# Fitting a nanobody to an acyl carrier protein

How do you grip a greasy patch surrounded by negative charge? Our target, an acyl carrier protein from an unclassified Streptomyces, presents leucine, valine and alanine on a helix, with aspartates and glutamates close by. A binder has to cover the former while leaving the latter either water or a polar partner.

The target sequence: MDTPASPQSPRTASPQAPGTSDLITGMLVDKFEVDRAAVTPDALMTDLLVDSLMAVELAVTLKDELKVVVTEDELRELPFAEFASRVDGRRGR

Our starting nanobody: QVQLVETGGGLVQAGGSLRLSCAASGNTFSIIAMGWYRQAPGKQRELVAAISIDGRTLYADSVQGRFTISRDNAKNAVYLQMNSLTPEDTAVYFCNAFLSDPSSGNALLFYWGQGTQVTVSS

Predicted starting complex, target first:
């Protein structure tokens, strides 16, 4: 008897809201025309935001839409996955 | 603390020009960029133009070629020359300043002016 894909759990029947990674990916793609395929967990934020003014505009967007403040160092030094994790941890705070 | 004071808004006929000015005062040494955003009634605030301390610029597509942002680094001032105005440019225009604040762990902070109304009549 196999165990069917048990992690199929509609028990959490409300996860329609996009996660923080998906929200940030959408911002990058929609506002800055970043190639969605380039937004991988290991991609450096500084490589995705090739212009320092794009980084500034992302910071404004994160404050306006998610109420999250980020640092210059985070935008310059972090890969996407770690950046998104830090933003996620600050939401609702 | 940074305080921003905008001037230059007003009523202008379509095809006309306006020049907006914004001066920053206070603890301005941490400013890394300044810019202009605008907000029309019922719309979200949108970037119009930004300029970094080293002179690099960014423009919204809708204003490219018509608007020019410039900066006087000695005065911590930014200017927006707005040419070929159309009624779609009608909005409140906000100056902003972007700071990397060392006393807050290089948190990116934003200061906004009070806004200046630009109204373009047809």
């Amino acid at each position: 008897m196999d165990t069917p894909a048990s992690p199929q759990s509609p028990r959490t029947a409300s996860p329609q809201a996009p996660g923080t990674s998906d929200l940030i990916t959408g911002m990058l793609v929609d506002k800055f025309e970043v190639d969605r395929a380039a937004v991988t967990p290991d991609a450096l934020m500084t490589d995705l935001l090739v212009d320092s003014l794009m980084a500034v505009e992302l910071a404004v967007t994160l404050k306006d839409e998610l109420k999250v403040v980020v640092t210059e160092d985070e935008l310059r030094e972090l890969p996407f996955a770690e950046f998104a994790s830090r933003v996620d941890g600050r939401r609702g705070r | 603390q940074v305080q921003l004071v905008e001037t230059g808004g007003g009523l202008v006929q379509a095809g006309g020009s306006l020049r907006l000015s914004c001066a920053a005062s206070g603890n301005t040494f941490s400013i890394i960029a300044m810019g202009w955003y605008r907000q029309a009634p019922g719309k979200q605030r949108e970037l119009v133009a930004a300029i970094s301390i080293d002179g690099r610029t960014l423009y919204a597509d809708s204003v490219q070629g018509r608007f020019t942002i410039s900066r006087d680094n000695a005065k911590n001032a930014v200017y927006l020359q707005m040419n070929s105005l159309t009624p779609e440019d009608t909005a409140v225009y906000f100056c902003n300043a972007f700071l990397s604040d060392p006393s807050s762990g290089n948190a990116l902070l934003f200061y906004w002016g009070q806004g200046t109304q630009v109204t373009v009549s047809s």

Every structure and binding outcome here is a model's presumably reasonable guess, and none is measured. Numbering runs sequentially along each chain, without an antibody scheme.

At the start, the binder's CDR2 loop covers target Leu53, while its CDR3 stretches from target Val56 and Val60 to Glu72. Binder Arg45 and Arg56 form salt bridges with target Asp64 and Asp51, respectively. Each round makes substitutions in the best design so far.

## Round 1

We change alanine 33 to proline in CDR1 and serine 100 to threonine in CDR3. The alanine grazes target Leu53, and the serine rests against target Glu72, hydrogen-bonding to it. With these substitutions, predicted binding comes out far weaker than for the starting design.

The model cannot place this variant reliably. Proline may distort the backbone, but we cannot separate the two effects.

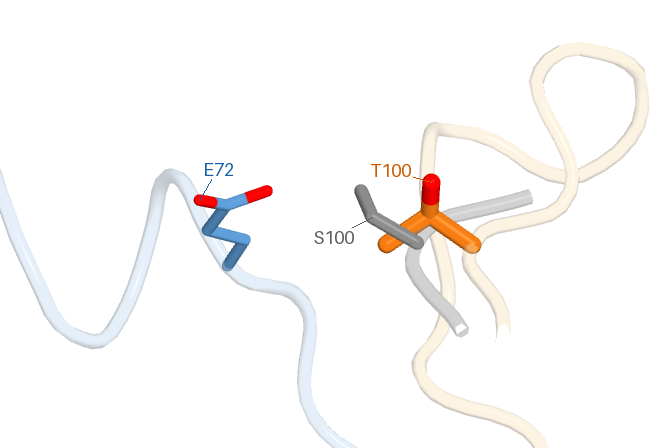
Serine 100 to threonine near target Glu72, with the old side chain gray, the new one orange and the target blue. Each close-up shows one of several predicted models, with close polar atoms joined by dashes; a bond that most other predictions lack is treated as absent in the text.

## Round 2

Next come alanine 50 to tyrosine in CDR2 and alanine 107 to glutamate in CDR3. Ala50 sits against target Leu53, while Ala107 skims target Val69, Val70 and Thr71. By the model's reckoning, this variant is a far weaker binder than the starting design.

No dependable complex emerges. The ring may crowd the helix, or the acidic surface may repel the glutamate.

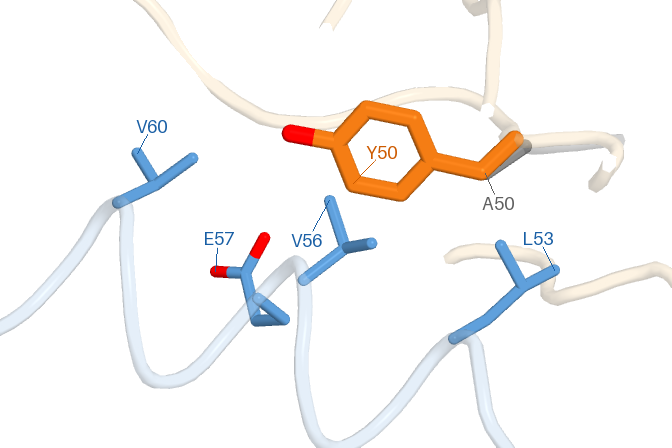
Alanine 50 to tyrosine, with target Leu53, Val56, Glu57 and Val60.

## Round 3

We try isoleucine 32 to aspartate in CDR1 and phenylalanine 110 to tryptophan in CDR3. Ile32 brushes target Val56, and Phe110 lies across target Ala59, Val60 and Lys63. According to the prediction, the pair makes the binder worse at holding the target.

The new geometry is uncertain, leaving both added charge and added bulk as suspects.

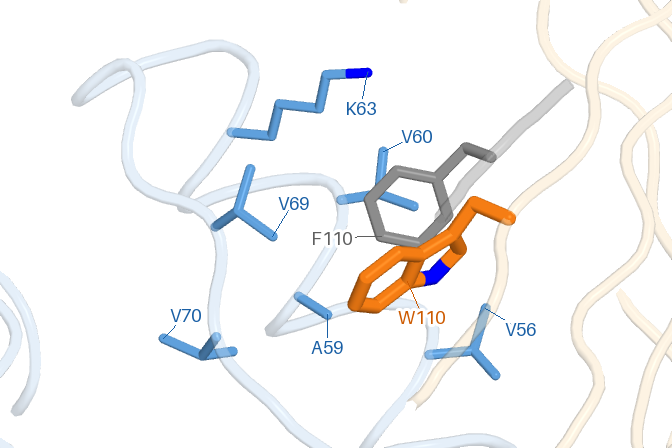
Phenylalanine 110 to tryptophan, with target residues including Ala59, Val60 and Lys63.

## Round 4

Now we change threonine 57 to methionine, at a CDR2 position just reaching target Asp51 and Leu53. With methionine, computed binding comes out about equal to that of the starting design, which we keep.

Only the faint Leu53 contact remains, suggesting that this side chain contributes little.

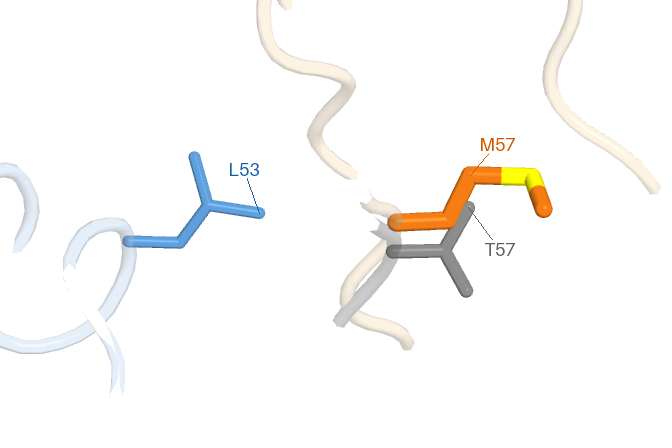
Threonine 57 to methionine beside target Leu53.

## Round 5

In CDR3, we change phenylalanine 98 to glutamate and asparagine 106 to glycine. Phe98 covers target Val56 and Val60. Asn106 hydrogen-bonds to target Asp73 and, backbone to backbone, to Glu72. The model reckons this variant a stronger binder than the starting design, so both substitutions carry forward.

Glu98 still touches target Val56 but sits near the like charge of Glu57, and Gly106 keeps only the backbone bond. These contacts do not explain the gain. Perhaps glycine eases the loop's shape, or losing the ring relieves crowding.

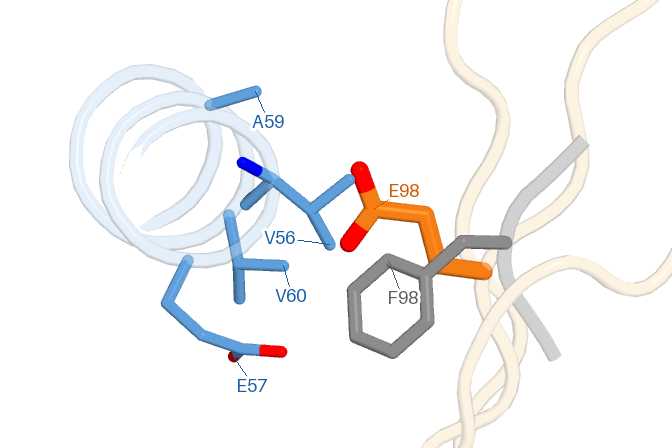
Phenylalanine 98 to glutamate, with target Val56, Glu57, Ala59 and Val60.

## Round 6

In CDR2, we try serine 52 to alanine and arginine 56 to tyrosine. The serine grazes target Leu53, and the arginine pairs with target Asp51. The prediction has this binder holding the target less well than the best design so far.

Both new residues lean on target Leu53, and Tyr56 hydrogen-bonds to target Asp51. That probably fails to repay the lost salt bridge.

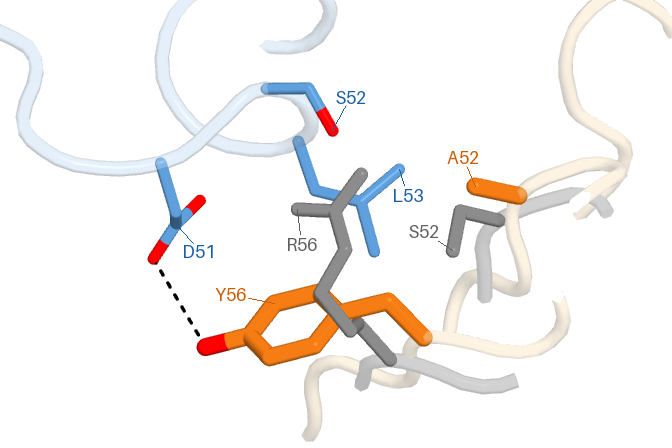
Arginine 56 to tyrosine and serine 52 to alanine, with target Asp51, Ser52 and Leu53.

## Round 7

We change glutamate 98 to tryptophan and serine 100 to asparagine. The glutamate meets target Val56 near Glu57, and the serine engages target Glu72. With this pair, predicted binding comes out far weaker than for the best design so far.

Trp98 covers target Val56 and Val60 without the repulsion, while Asn100 keeps a hydrogen bond to target Glu72 but loses the packing. Those contacts hardly explain so large a drop, although bulk may matter.

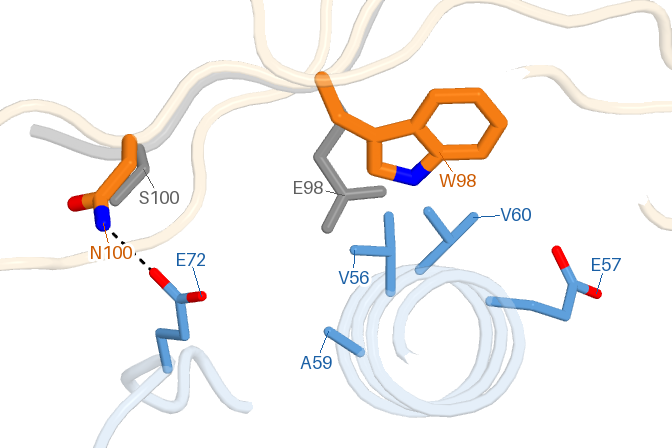
Glutamate 98 to tryptophan and serine 100 to asparagine, with target residues including Val56, Val60 and Glu72.

## Round 8

Phenylalanine 110 to tryptophan returns alone, replacing the ring over target Ala59, Val60 and Lys63. By the model's reckoning, this is a far weaker binder than the best design so far.

It finds no convincing placement. This time the tryptophan is responsible, presumably because it is too large.

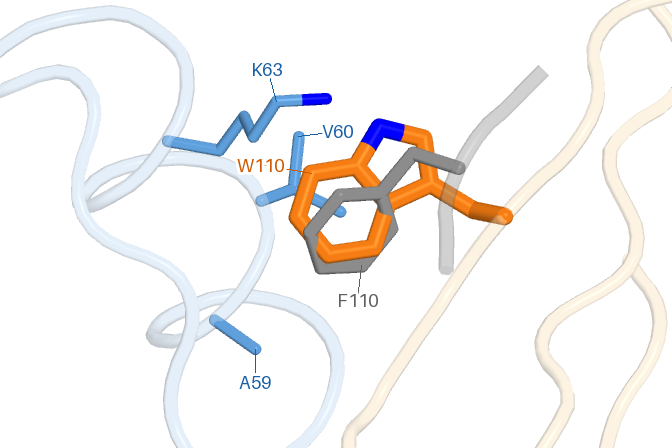
Phenylalanine 110 to tryptophan beside target Ala59, Val60 and Lys63.

## Round 9

Back in CDR2, we change arginine 56 to leucine and leucine 58 to valine. Arg56 bridges to target Asp51, and Leu58 spans target Leu53, Met54 and Glu57. According to the prediction, these substitutions loosen the binder's hold.

Leu56 contacts target Asp51 and Leu53 but offers no charge, and Val58 reaches only target Leu53. Either loss could outweigh binder Ile32's closer contact with target Val56.

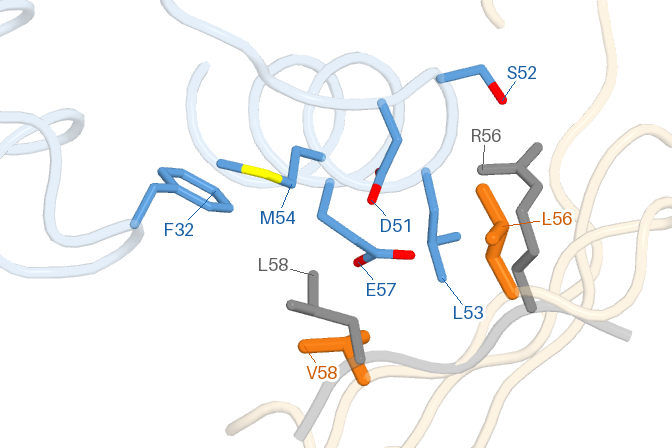
Leucine 58 to valine and arginine 56 to leucine, with target residues including Asp51, Leu53, Met54 and Glu57.

## Round 10

We combine alanine 50 to tyrosine, isoleucine 51 to phenylalanine and phenylalanine 110 to lysine. Ala50 meets target Leu53 and Glu57, its neighbor Ile51 skims that leucine, and Phe110 covers target Ala59, Val60 and Lys63. With all three, modelled binding comes out far weaker than for the best design so far.

No trustworthy arrangement results. Tyrosine 50 again accompanies a large loss, which suggests crowding without isolating it.

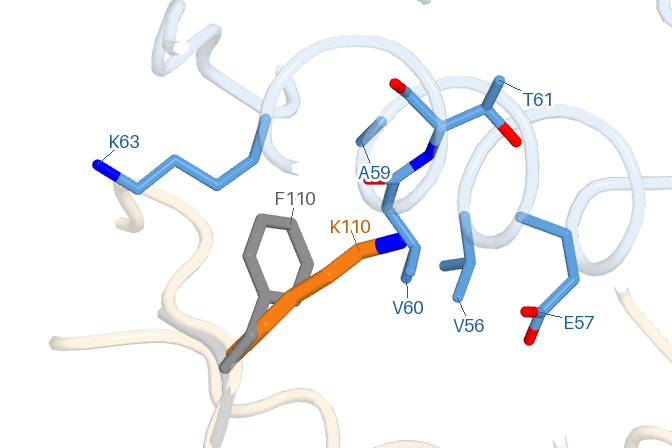
Phenylalanine 110 to lysine, overlaid on the earlier design's pose, with target residues including Ala59, Val60 and Lys63.

## Round 11

We change glycine 106 to serine, where the binder's backbone bonds to that of target Glu72. The model reckons the serine variant a weaker binder than the best design so far.

The bond survives, so contacts give no explanation. The loop may prefer backbone angles that glycine adopts more easily.

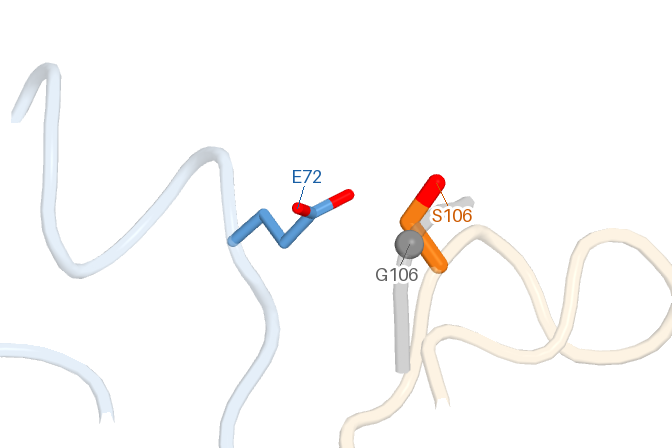
Glycine 106 to serine beside target Glu72.

## Round 12

Now we take glycine 105 to serine and glycine 106 to alanine. The first brushes target Thr71 and Asp73, and the second bonds to target Glu72. According to the prediction, the pair makes the binder far worse at holding the target.

The model settles on no clear complex, consistent with a loop that needs glycine's freedom here.

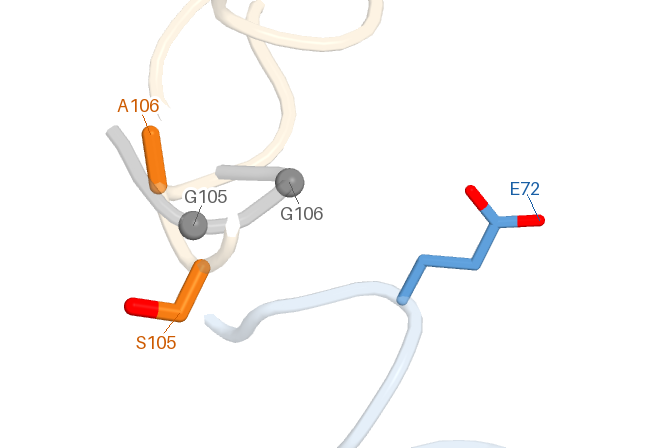
Glycine 106 to alanine and glycine 105 to serine near target Glu72.

## Round 13

We change isoleucine 32 to leucine, serine 52 to leucine and serine 100 to glycine. The first grazes target Val56 and Glu72, the second grazes Leu53, and the third hydrogen-bonds to Glu72. With these, computed binding comes out far weaker than for the best design so far.

With all three CDRs altered and no reliable structure, the cause stays open.

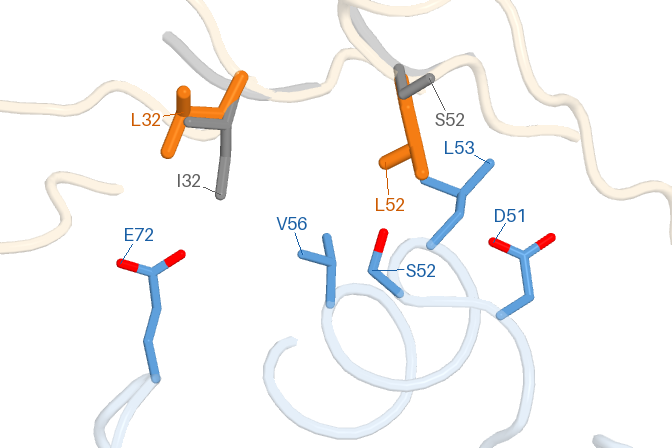
Serine 52 to leucine and isoleucine 32 to leucine, overlaid on the earlier design's pose, with target residues including Leu53, Val56 and Glu72.

## Round 14

Next is asparagine 96 to glycine, at the base of CDR3, lightly touching target Val60. By the model's reckoning, this variant binds about as well as the best design so far, which we retain.

Gly96 makes no lasting contact. Binder Tyr37 gains packing against target Glu57 while binder Phe110 loses target Ala59, possibly an even trade.

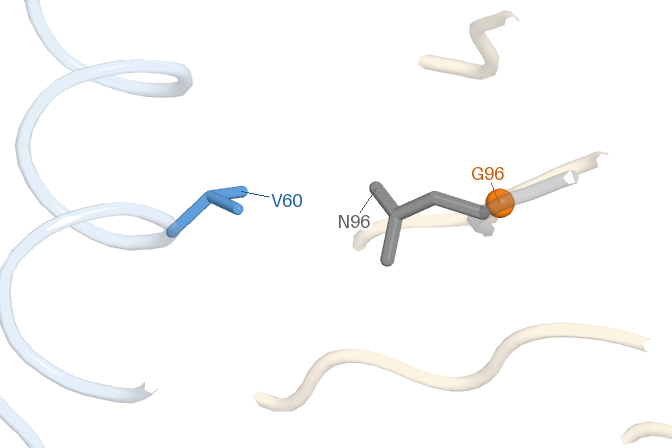
Asparagine 96 to glycine near target Val60.

## Round 15

We change phenylalanine 110 to valine, again facing target Ala59, Val60 and Lys63. According to the prediction, valine makes the binder better at holding the target, and it carries forward.

Val110 touches only target Val60. Given the tryptophan result, a compact side chain plausibly lets the surrounding interface settle more comfortably.

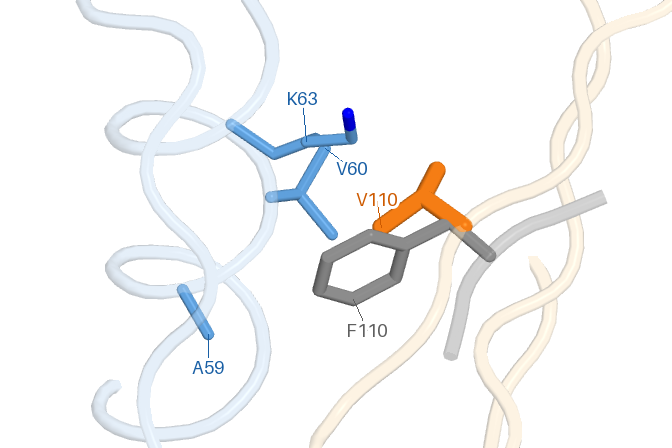
Phenylalanine 110 to valine beside target Ala59, Val60 and Lys63.

## Round 16

We combine serine 30 to asparagine, glutamate 98 to valine and serine 100 to valine. Ser30, in CDR1, has no persistent contact. Glu98 now touches target Val56 and Val60 near Glu57, and Ser100 hydrogen-bonds to target Glu72. With these substitutions, predicted binding comes out far stronger than for the best design so far, and all three stay.

Val98 meets target Val56 without the repulsion, Val100 rests against target Glu72, and Asn30 remains unengaged. The valines are the likelier contributors, though none of the three is tested alone.

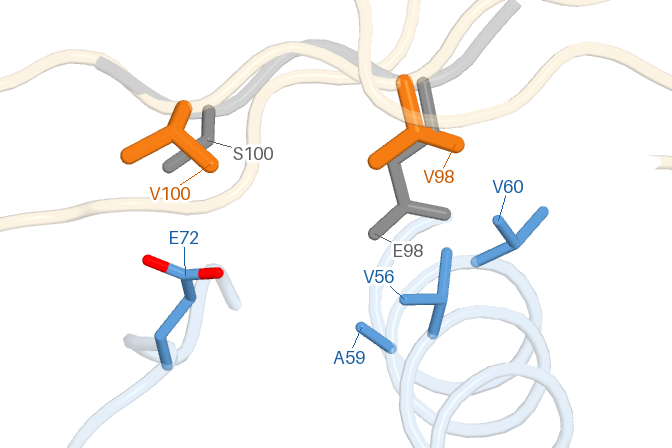
Glutamate 98 to valine and serine 100 to valine, with target Val56, Ala59, Val60 and Glu72.

## Round 17

We try serine 52 to arginine and leucine 58 to glutamate. The serine skims target Leu53, and the leucine covers target Leu53, Met54 and Glu57. The model reckons this variant a weaker binder than the best design so far.

Binder Arg52 contacts target Ser52 and Leu53. Glu58 still touches that leucine but brings its charge near target Asp51 and Glu57, and binder Tyr37 loses its hydrogen bond to the latter. Repulsion and lost packing are the likely costs.

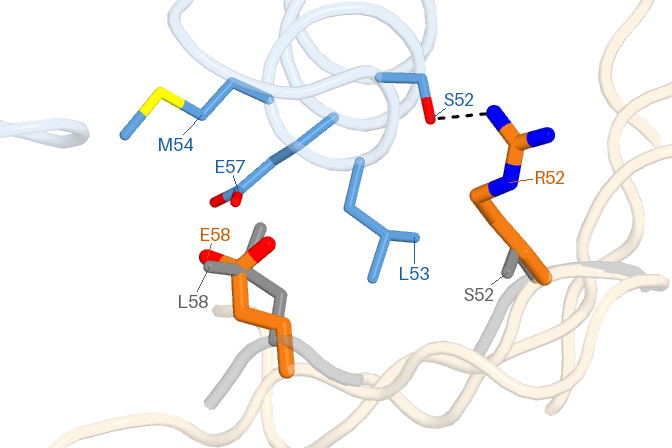
Leucine 58 to glutamate and serine 52 to arginine, with target Ser52, Leu53, Met54 and Glu57.

## What this target wants

The best design overall comes from round 16 and is predicted to bind far better than the start. It carries Asn30, Val98, Val100, Gly106 and Val110.

Its sequence: QVQLVETGGGLVQAGGSLRLSCAASGNTFNIIAMGWYRQAPGKQRELVAAISIDGRTLYADSVQGRFTISRDNAKNAVYLQMNSLTPEDTAVYFCNAVLVDPSSGGALLVYWGQGTQVTVSS

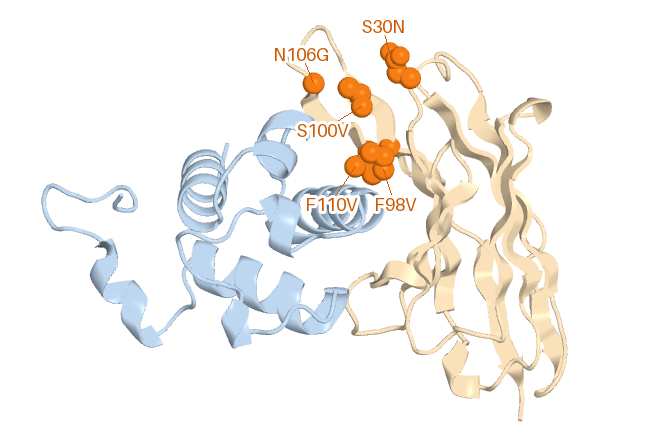
The final complex, with the target pale blue, the binder pale orange and side chains that differ from the start as orange spheres.

The predictions favor compact, nonpolar CDR3 side chains: valines at binder positions 98, 100 and 110, against target Val56, Glu72 and Val60, respectively. Only the valine at 110 is tested alone. They also favor glycine at 106, which joins binder Leu108 in making backbone hydrogen bonds to target Glu72 and Val70.

Around target Leu53, the favored design keeps a small Ala50 and a hydrophobic Leu58. It answers the acids with polar partners: binder Arg56 for target Asp51, framework Arg45 for target Asp64, and framework Tyr37 for target Glu57, though those framework positions are never varied.

The predictions argue against tryptophan at binder position 110 and serine at 106. Less directly, they discourage large rings at 50 and 98, giving up Arg56, and placing an acid at 58 beside the target's own.